The starting design was a nanobody set against Excise, a protein from an unclassified member of the Caudoviricetes.

Target sequence: MTVKQAVRYMTSEDVAESLGTTPKNVRNKAVEYVQTQGRRGLRGFQTGPKGRWRFRPSDVEAFAEGRLVK

Starting nanobody: EVQLVESGGGLVQAGDSLRLSCTASGRTISTSIVAWFRQAPGKEREFVSVIRPDFEYTDYADSVRGRFSISADSAKNTVYLQMNSLKPEDTAVYYCAVAGPLRAYIGYAPKDYDHWGQGTQVTVSS

Folding the sequences together gives this model.
Amino acid sequence: MTVKQAVRYMTSEDVAESLGTTPKNVRNKAVEYVQTQGRRGLRGFQTGPKGRWRFRPSDVEAFAEGRLVK
Amino acid sequence: EVQLVESGGGLVQAGDSLRLSCTASGRTISTSIVAWFRQAPGKEREFVSVIRPDFEYTDYADSVRGRFSISADSAKNTVYLQMNSLKPEDTAVYYCAVAGPLRAYIGYAPKDYDHWGQGTQVTVSS
């Protein structure tokens, strides 16, 4: 039996549905976070062969509340 | 200036455990991508494990999955590699490396990492 940490990551599609926007806008906000060194945008990371974006729900909540996430 | 210092290497018997440490200065590891690589004589550096503490993300090479465990202690700015059930084929110099914080992609190749430690020797005898 493999025990993993209970960390759930949202995809760009999940975030878009939650925030009422498009996956493209979500990805644009993720790129903005990298480009502005965390001053604006949505904090996320990329993994896997296609470099798909992943987001923690807490970072999505912080973005929705207008806070910058380090 | 970013500096990484590995420790904890040594000579052990097959089946033994060993814990490596990588302590950083000049960089906060909790928001960085930190990985372990290893290099056996005559081979290229190969990926062992990676951690991104702020995302609670970890991953492992298939050859070590289930035997090795990576963790971080942000208060000590240190990443650990717990190596259990060691085999002679685990014999190598182990390097820690760091990338970020401006990098979103968690990489698995040496070229994906900006700063490297000097390495610590692990030798597993049969």

Residues are numbered sequentially along each chain, without an antibody numbering scheme. All structures here were computed, and every statement about binding comes from a prediction of the interface, with nothing measured.

The nanobody sat across the target strand carrying Phe45, Gln46 and Thr47. From CDR2, Asp54 formed a salt bridge with target Arg43, while Phe55, Glu56 and Tyr57 covered the area from target Val7 and Tyr9 to Thr47. From CDR3, Ala104 and Ile106 hydrogen-bonded backbone to backbone with target Gln46, Tyr105 lay between them, and Leu102 reached target Gln37. Each mutant was compared with the parent sequence, meaning the best design up to that point. All substitutions were in the nanobody.

Mutant 1 changed Ile106 to Leu. The isoleucine rested on target Phe45 and paired its backbone with Gln46. This was predicted to impair binding severely, and no reliable pose emerged. Since the two residues are isomers, shape probably mattered: isoleucine branches next to the backbone, which favors an extended, strand-like conformation.

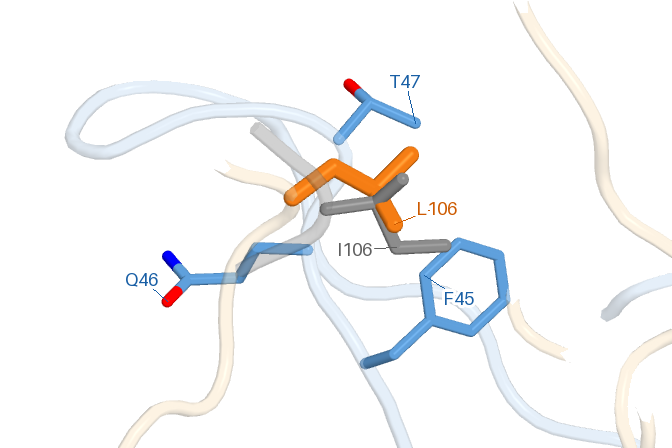
Ile106 to Leu beside target Phe45, Gln46 and Thr47, with the old side chain gray, the new one orange and target residues blue. Dashes in these pictures mark polar contacts in a single prediction; some don't hold up in repeat predictions, and the text doesn't count them.

Mutant 2 combined Tyr57 to Met, Ala104 to Glu and Tyr105 to Trp. The original residues touched, respectively, target Phe45 and Thr47; Gln46 and Trp53; and Gln46, Thr47 and Gly51. It came out far behind in the prediction, without a dependable docked structure. Crowding by the larger CDR3 side chains was plausible, but no single substitution could be blamed.

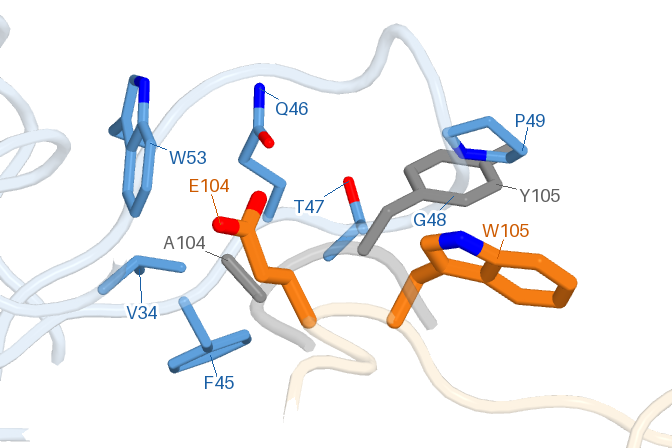
Tyr105 to Trp and Ala104 to Glu near target Gln46, Thr47 and Trp53.

Mutant 3 took Leu102, which lay against target Gln37, to Trp. The result was a predicted gain. The indole kept the contact with Gln37 and extended to Gly38, probably covering more of that target loop. This mutant became the parent sequence.

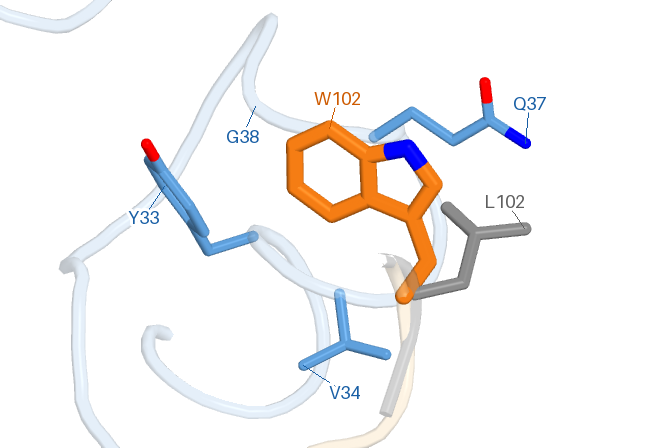
Leu102 to Trp with target Tyr33, Val34, Gln37 and Gly38.

Mutant 4 carried Arg52 to Phe, Gly100 to Asp and Trp102 to Arg. Arg52 only grazed target Phe45, Gly100 had no lasting contact, and Trp102 covered target Gln37 and Gly38. It was predicted to bind more weakly. Phe52 and Asp100 added little, and Arg102 merely brushed target Val34 and Gln37. Nanobody Ala104 shifted its packing from target Gln46 and Trp53 to Phe45, suggesting that the substitutions together had unsettled CDR3.

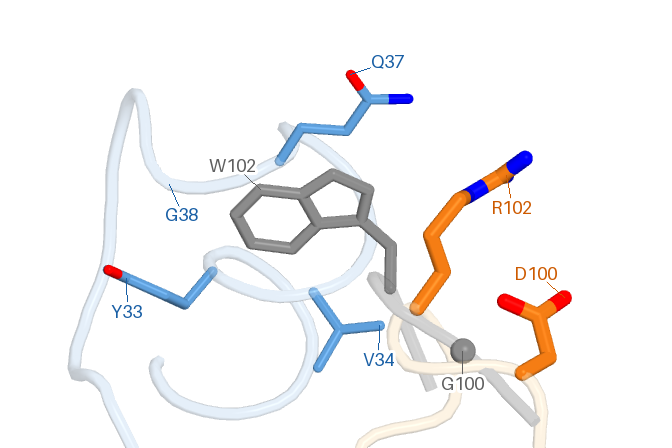
Trp102 to Arg and Gly100 to Asp, with target Val34, Gln37 and Gly38.

In mutant 5, Asp54 went to Tyr. The aspartate supplied the salt bridge to target Arg43 and a backbone hydrogen bond to target Arg56. The substitution was predicted to impair binding. The tyrosine kept that backbone bond and hydrogen-bonded to target Arg43 and Asp59, but the salt bridge was gone, as were the hydrogen bonds from nanobody Tyr57 and Tyr105 to target Thr47 and Gly48. A neutral ring was apparently a poor exchange for a negative charge beside two arginines.

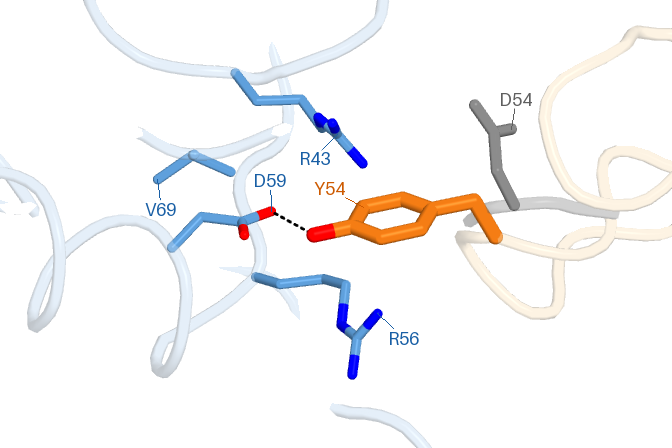
Asp54 to Tyr among target Arg43, Arg56 and Asp59.

Mutant 6 changed Trp102, on target Gln37 and Gly38, to Lys. The predicted loss was large, and the complex could not be modelled with confidence. Taken with the arginine mutant, this suggested that a flexible, positively charged chain suited the spot less than a hydrophobic one.

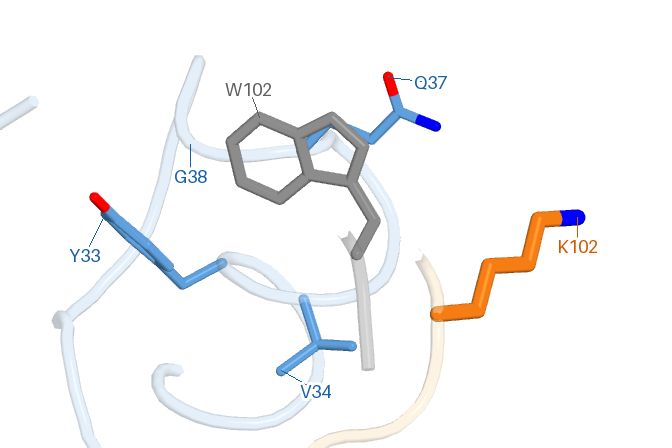
Trp102 to Lys near target Tyr33, Val34, Gln37 and Gly38.

Mutant 7 brought together Phe55 to Met, Tyr57 to Phe and Tyr105 to His. Phe55 lay against target Arg43, Gly44, Phe45 and Arg56, Tyr57 touched Phe45 and hydrogen-bonded to Thr47, and Tyr105 contacted Gln46, Gly51 and the Gly48 backbone. The combination was predicted to improve binding. Met55 retained the old contacts, while Phe57 stayed on target Phe45 and traded Thr47 for Tyr9. His105 kept the Gly48 hydrogen bond and added Thr47, and nanobody Glu56 gained a salt bridge to target Arg56. Slightly smaller side chains may have seated better, though this mutant alone could not apportion credit. All three were carried forward.

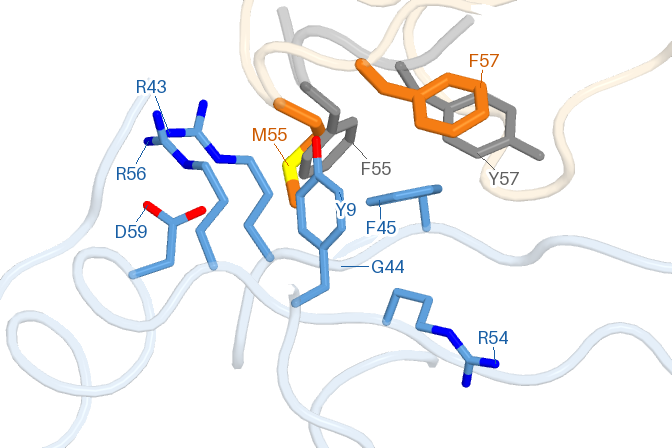
Phe55 to Met and Tyr57 to Phe with target Tyr9, Arg43, Gly44, Phe45 and Arg56.

Mutant 8 paired Phe57 to Met with His105 to Ser. The phenylalanine sat on target Tyr9 and Phe45, and the histidine on Gln46, Thr47 and Gly51. The prediction put it far behind the parent sequence. Both positions kept their hydrogen bonds, but Met57 stopped packing against target Tyr9 and Ser105 lost all the histidine's packing. Hydrogen bonds alone seemed unable to make up for the missing rings.

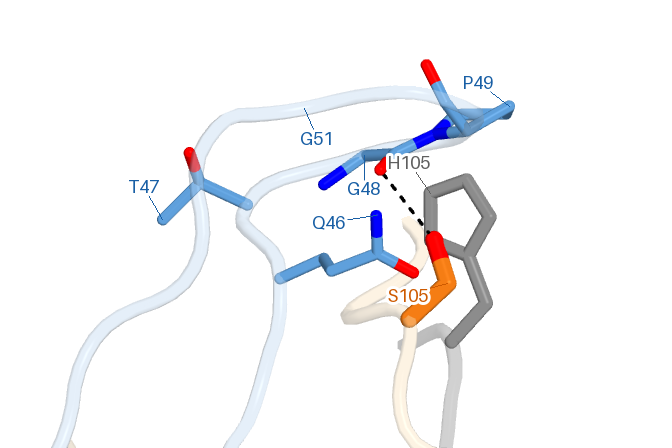
His105 to Ser beside target Gln46, Thr47, Gly48 and Gly51.

Mutant 9 altered CDR2 with Asp54 to Glu, Met55 to Leu and Phe57 to Ile. The old residues held the salt bridge to target Arg43, the patch from Arg43 to Phe45, and Tyr9 with Phe45, respectively. It was predicted to bind much more weakly, and the pose moved. Glu54 formed salt bridges with target Arg43 and Arg56, but Leu55 touched only Tyr9 and Phe45, and Ile57 made no lasting contact. The backbone hydrogen bonds from nanobody positions 55 to 57 to target Tyr9 vanished, which probably outweighed the added charge pairing.

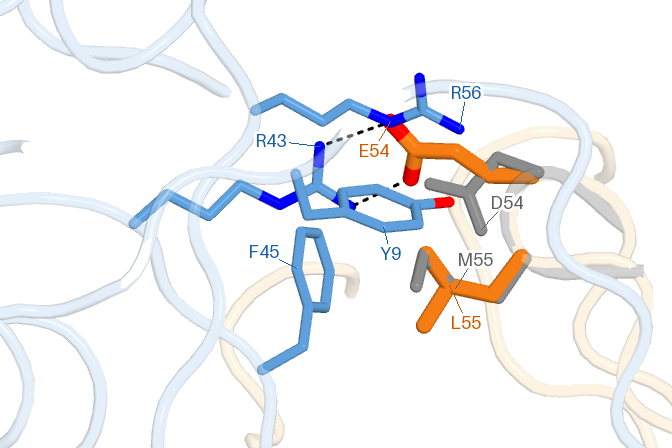
Met55 to Leu and Asp54 to Glu near target Tyr9, Arg43, Phe45 and Arg56, with the old binder laid onto the new pose.

Mutant 10 joined Arg52 to Tyr with Trp102 to Leu. The arginine skimmed target Gly44 and Phe45, and the tryptophan now touched Tyr33, Gln37 and Gly38. The pair came out ahead in the prediction. Tyr52 settled against target Phe45, and Leu102 against Val34 on the helix. Adding an aromatic contact and removing a positive charge near target Arg43 was a plausible explanation, especially as leucine had earlier trailed tryptophan, but neither substitution was isolated in this background. Both entered the parent sequence.

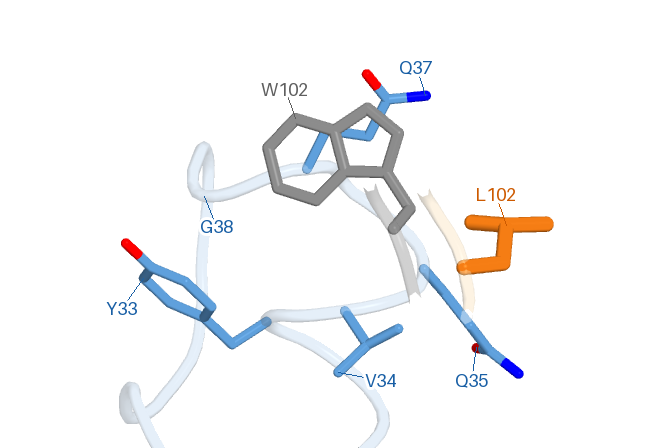
Trp102 to Leu with target Tyr33, Val34, Gln37 and Gly38.

Mutant 11 returned His105 to Tyr. The histidine lay along target Gln46, Thr47 and Gly51 and hydrogen-bonded to the Gly48 backbone. A large predicted loss followed. The tyrosine touched target Gln46, Gly48 and Pro49 but lacked the hydrogen bond. Tyrosine had made that bond in earlier designs, so the inference was only that the smaller ring fitted this turn better in the current background.

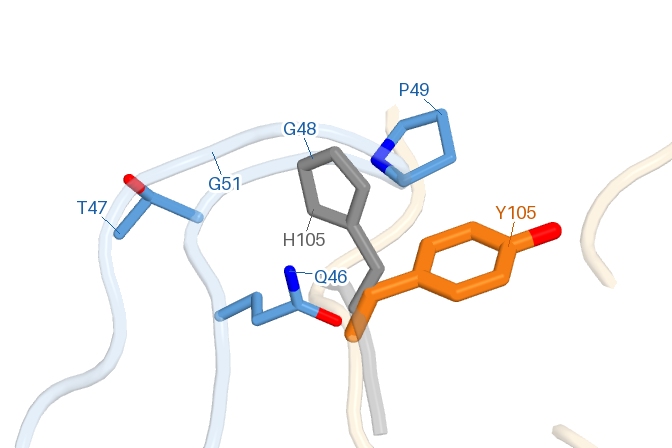
His105 to Tyr beside target Gln46, Thr47, Gly48, Pro49 and Gly51.

Mutant 12 comprised Pro101 to Asn, Arg103 to Thr and Ile106 to Met. Pro101 grazed target Gln37, Arg103 had no persistent partner, and Ile106 contacted target Phe45 and Gln46. These were predicted to impair binding greatly. Met106 kept its contacts and added target Thr47, while Asn101 and Thr103 contributed almost none. Nanobody Leu102 left target Val34 and His105 lost its bond to Gly48, pointing to a change in loop shape.

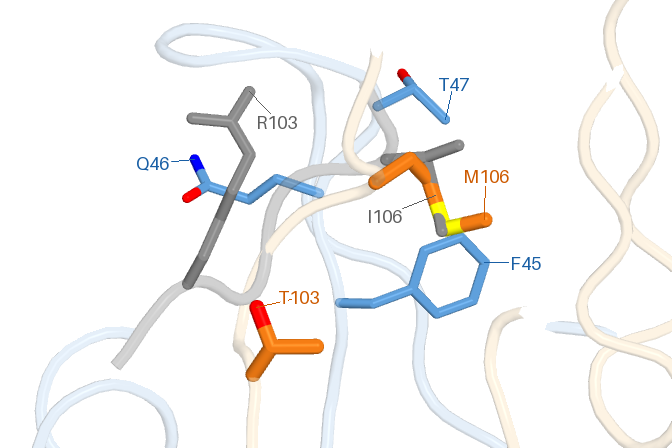
Ile106 to Met and Arg103 to Thr, with target Phe45, Gln46 and Thr47.

Mutant 13 combined Met55 to Phe with His105 to Tyr. The methionine lay on target Arg43, Gly44, Phe45 and Arg56, and the histidine along Gln46 to Gly48 and Gly51. It fell far behind in the prediction. Phe55 made the same contacts as methionine, but Tyr105 again missed the Gly48 hydrogen bond, and nanobody Glu56 lost its backbone bond to target Tyr9. The tyrosine alone had already produced a large predicted loss.

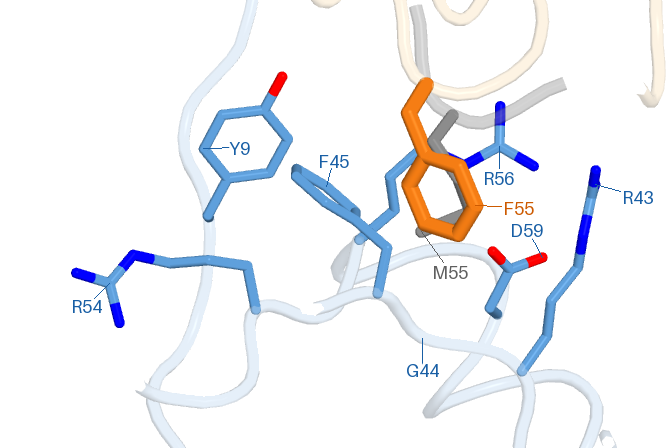
Met55 to Phe with target Tyr9, Arg43, Gly44, Phe45 and Arg56.

Mutant 14 made Met55 to Phe by itself, at the same patch of target Arg43 to Phe45 and Arg56. It was predicted to bind more weakly. The ring no longer packed against target Arg56, and the bond from nanobody Glu56 to target Tyr9 was again missing. Flexible methionine probably filled this space with less disturbance to the neighboring backbone.

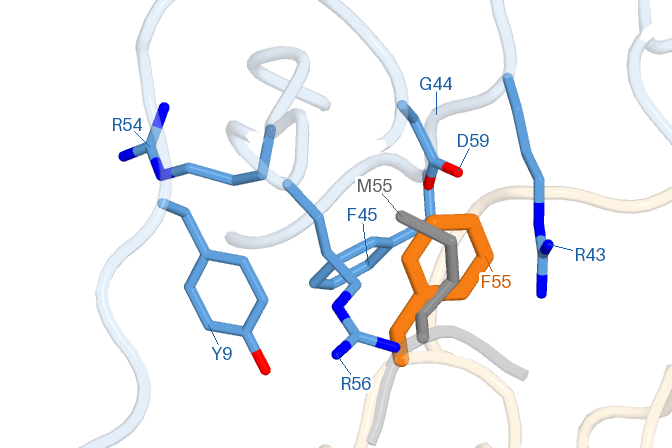
Met55 to Phe as a single substitution, near target Tyr9, Arg43, Phe45 and Arg56.

Mutant 15 introduced Met55 to Trp, Leu102 to His and Ala104 to Ser. Met55 occupied the patch around target Gly44, Leu102 touched Val34, and Ala104 contacted Gln46 and Trp53. The predicted loss was large, with a shifted pose. Trp55 left target Arg43 and Gly44 and spread toward Val7 and Arg54, His102 moved to Gln37, and Ser104 behaved like alanine. Hydrogen bonds to target Tyr9 and Gly48 were lost. The bulky indole may have displaced the nanobody, though it was not tested alone.

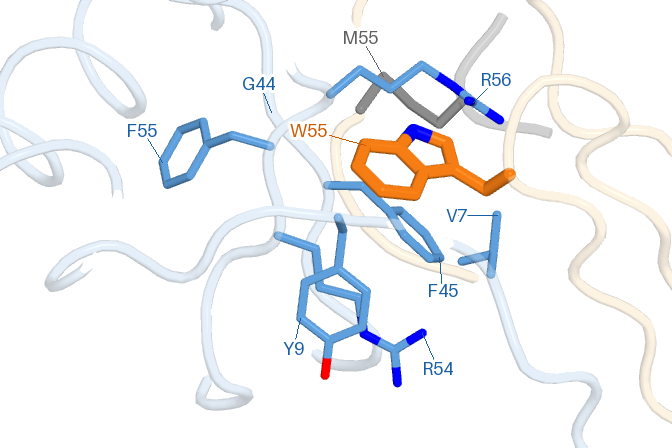
Met55 to Trp among target Val7, Tyr9, Phe45, Arg54 and Arg56.

Mutant 16 changed Arg103, which had no steady contact with the target, to Pro. Binding was predicted to be much weaker. The proline made no steady contact either, but nanobody His105 came away from target Thr47 and Gly51. Proline restricts the backbone and lacks an amide hydrogen, so it probably distorted CDR3.

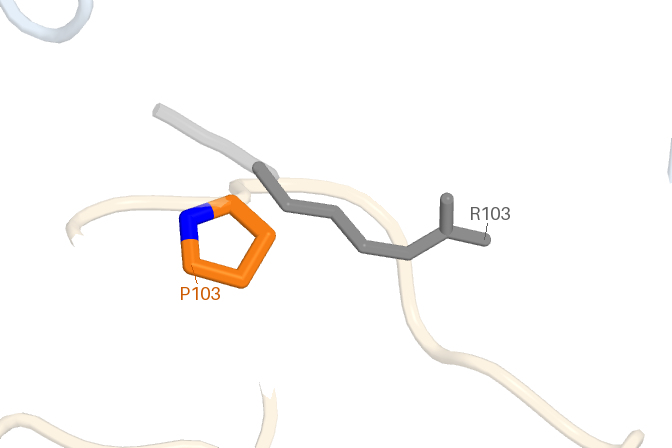
Arg103 to Pro, with no target residue close enough to be drawn.

Mutant 17 took Phe57, by then resting on target Phe45 and Thr47, to Asn. It came out far behind in the prediction and yielded no trustworthy pose. A small polar amide presumably could not replace a ring against target Phe45, in keeping with the mutants containing methionine or isoleucine here.

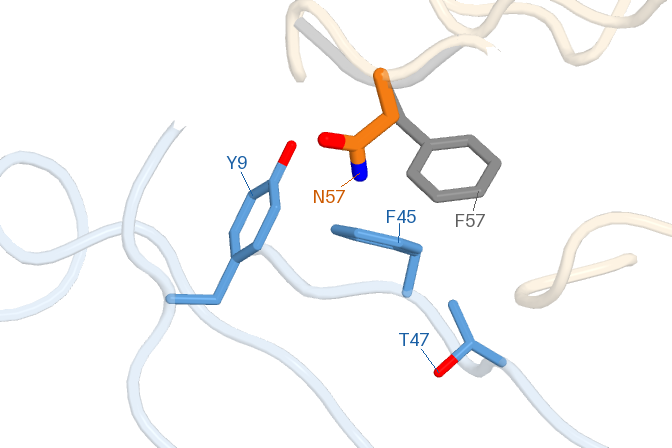
Phe57 to Asn near target Tyr9, Phe45 and Thr47, with the mutant laid onto the earlier design's pose.

Mutant 18 paired Tyr52 to Val with Glu56 to Gln. Tyr52 leaned on target Phe45, while Glu56 touched Val7 and made a backbone hydrogen bond to Tyr9. The pair was predicted to impair binding severely, and the placement of the nanobody became uncertain. Losing the ring, or the negative charge near target Arg56, could each have contributed.

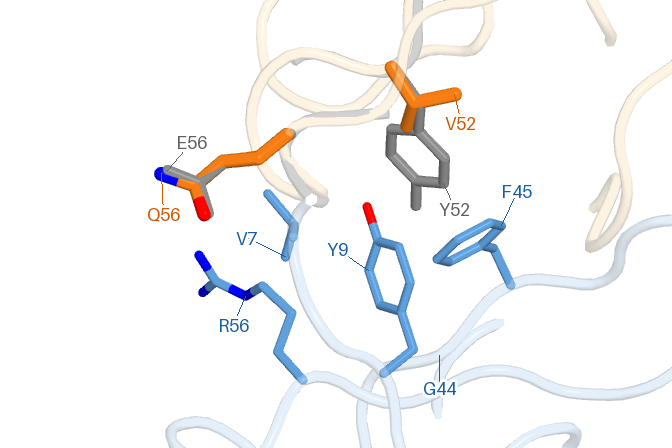
Glu56 to Gln and Tyr52 to Val near target Val7, Tyr9, Phe45 and Arg56, with the mutant laid onto the earlier design's pose.

Mutant 19 changed Tyr52, on target Phe45, to Ile. This gave a large predicted loss. Isoleucine still touched Phe45, but nanobody Met55, Leu102 and His105 lost contact with target Gly44, Val34 and Thr47, respectively. The tyrosine may have helped position both loops, although the local contacts did not explain the size of the effect.

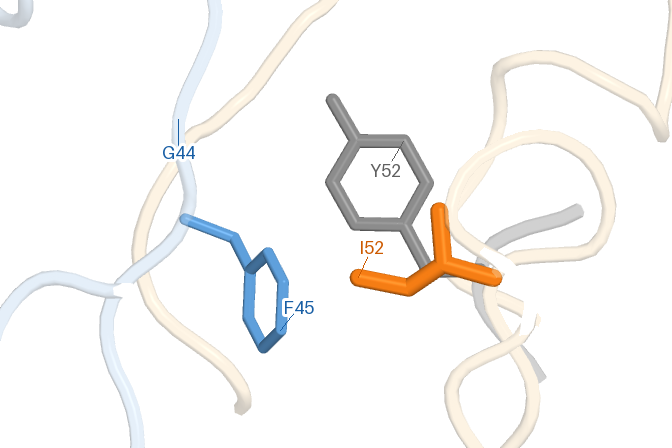
Tyr52 to Ile beside target Gly44 and Phe45.

The best design overall was mutant 10. It differed from the start by Arg52 to Tyr, Phe55 to Met, Tyr57 to Phe and Tyr105 to His, and it was predicted to bind far more tightly, with a confidently modelled interface.

Final nanobody: EVQLVESGGGLVQAGDSLRLSCTASGRTISTSIVAWFRQAPGKEREFVSVIYPDMEFTDYADSVRGRFSISADSAKNTVYLQMNSLKPEDTAVYYCAVAGPLRAHIGYAPKDYDHWGQGTQVTVSS

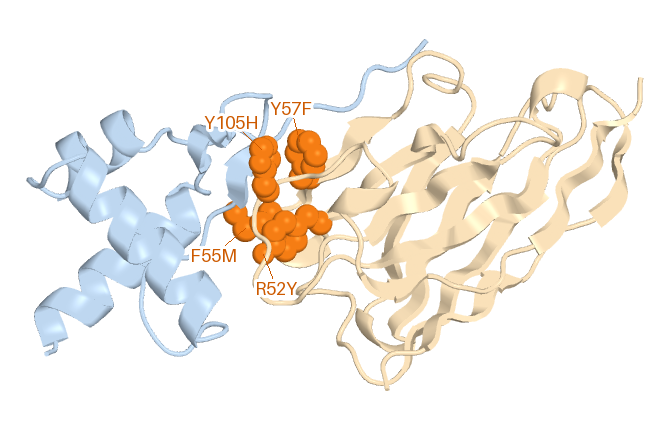
The whole final complex, with the target pale blue, the nanobody pale orange and side chains that differ from the start as orange spheres.

For this target, the predictions favored a binder that surrounded target Phe45 and paired with the backbone of Gln46. In CDR2, that meant aromatic rings at 52 and 57, with tyrosine and phenylalanine the best combination seen, and flexible methionine at 55. They also favored aspartate at 54, facing target Arg43, and intact backbone hydrogen bonds from Met55 and Glu56 to target Tyr9. In CDR3, the preferred residues were small alanine at 104 against target Trp53, histidine at 105 reaching the Gly48 backbone, beta-branched isoleucine at 106, and hydrophobic leucine or tryptophan at 102.

The predictions argued against positive charge at 102, proline at 103, leucine at 106, non-aromatic replacements for the rings at 52 and 57, and larger rings at 55 and 105. Added contacts did not reliably bring a predicted gain when the existing hydrogen bonds to the target were lost.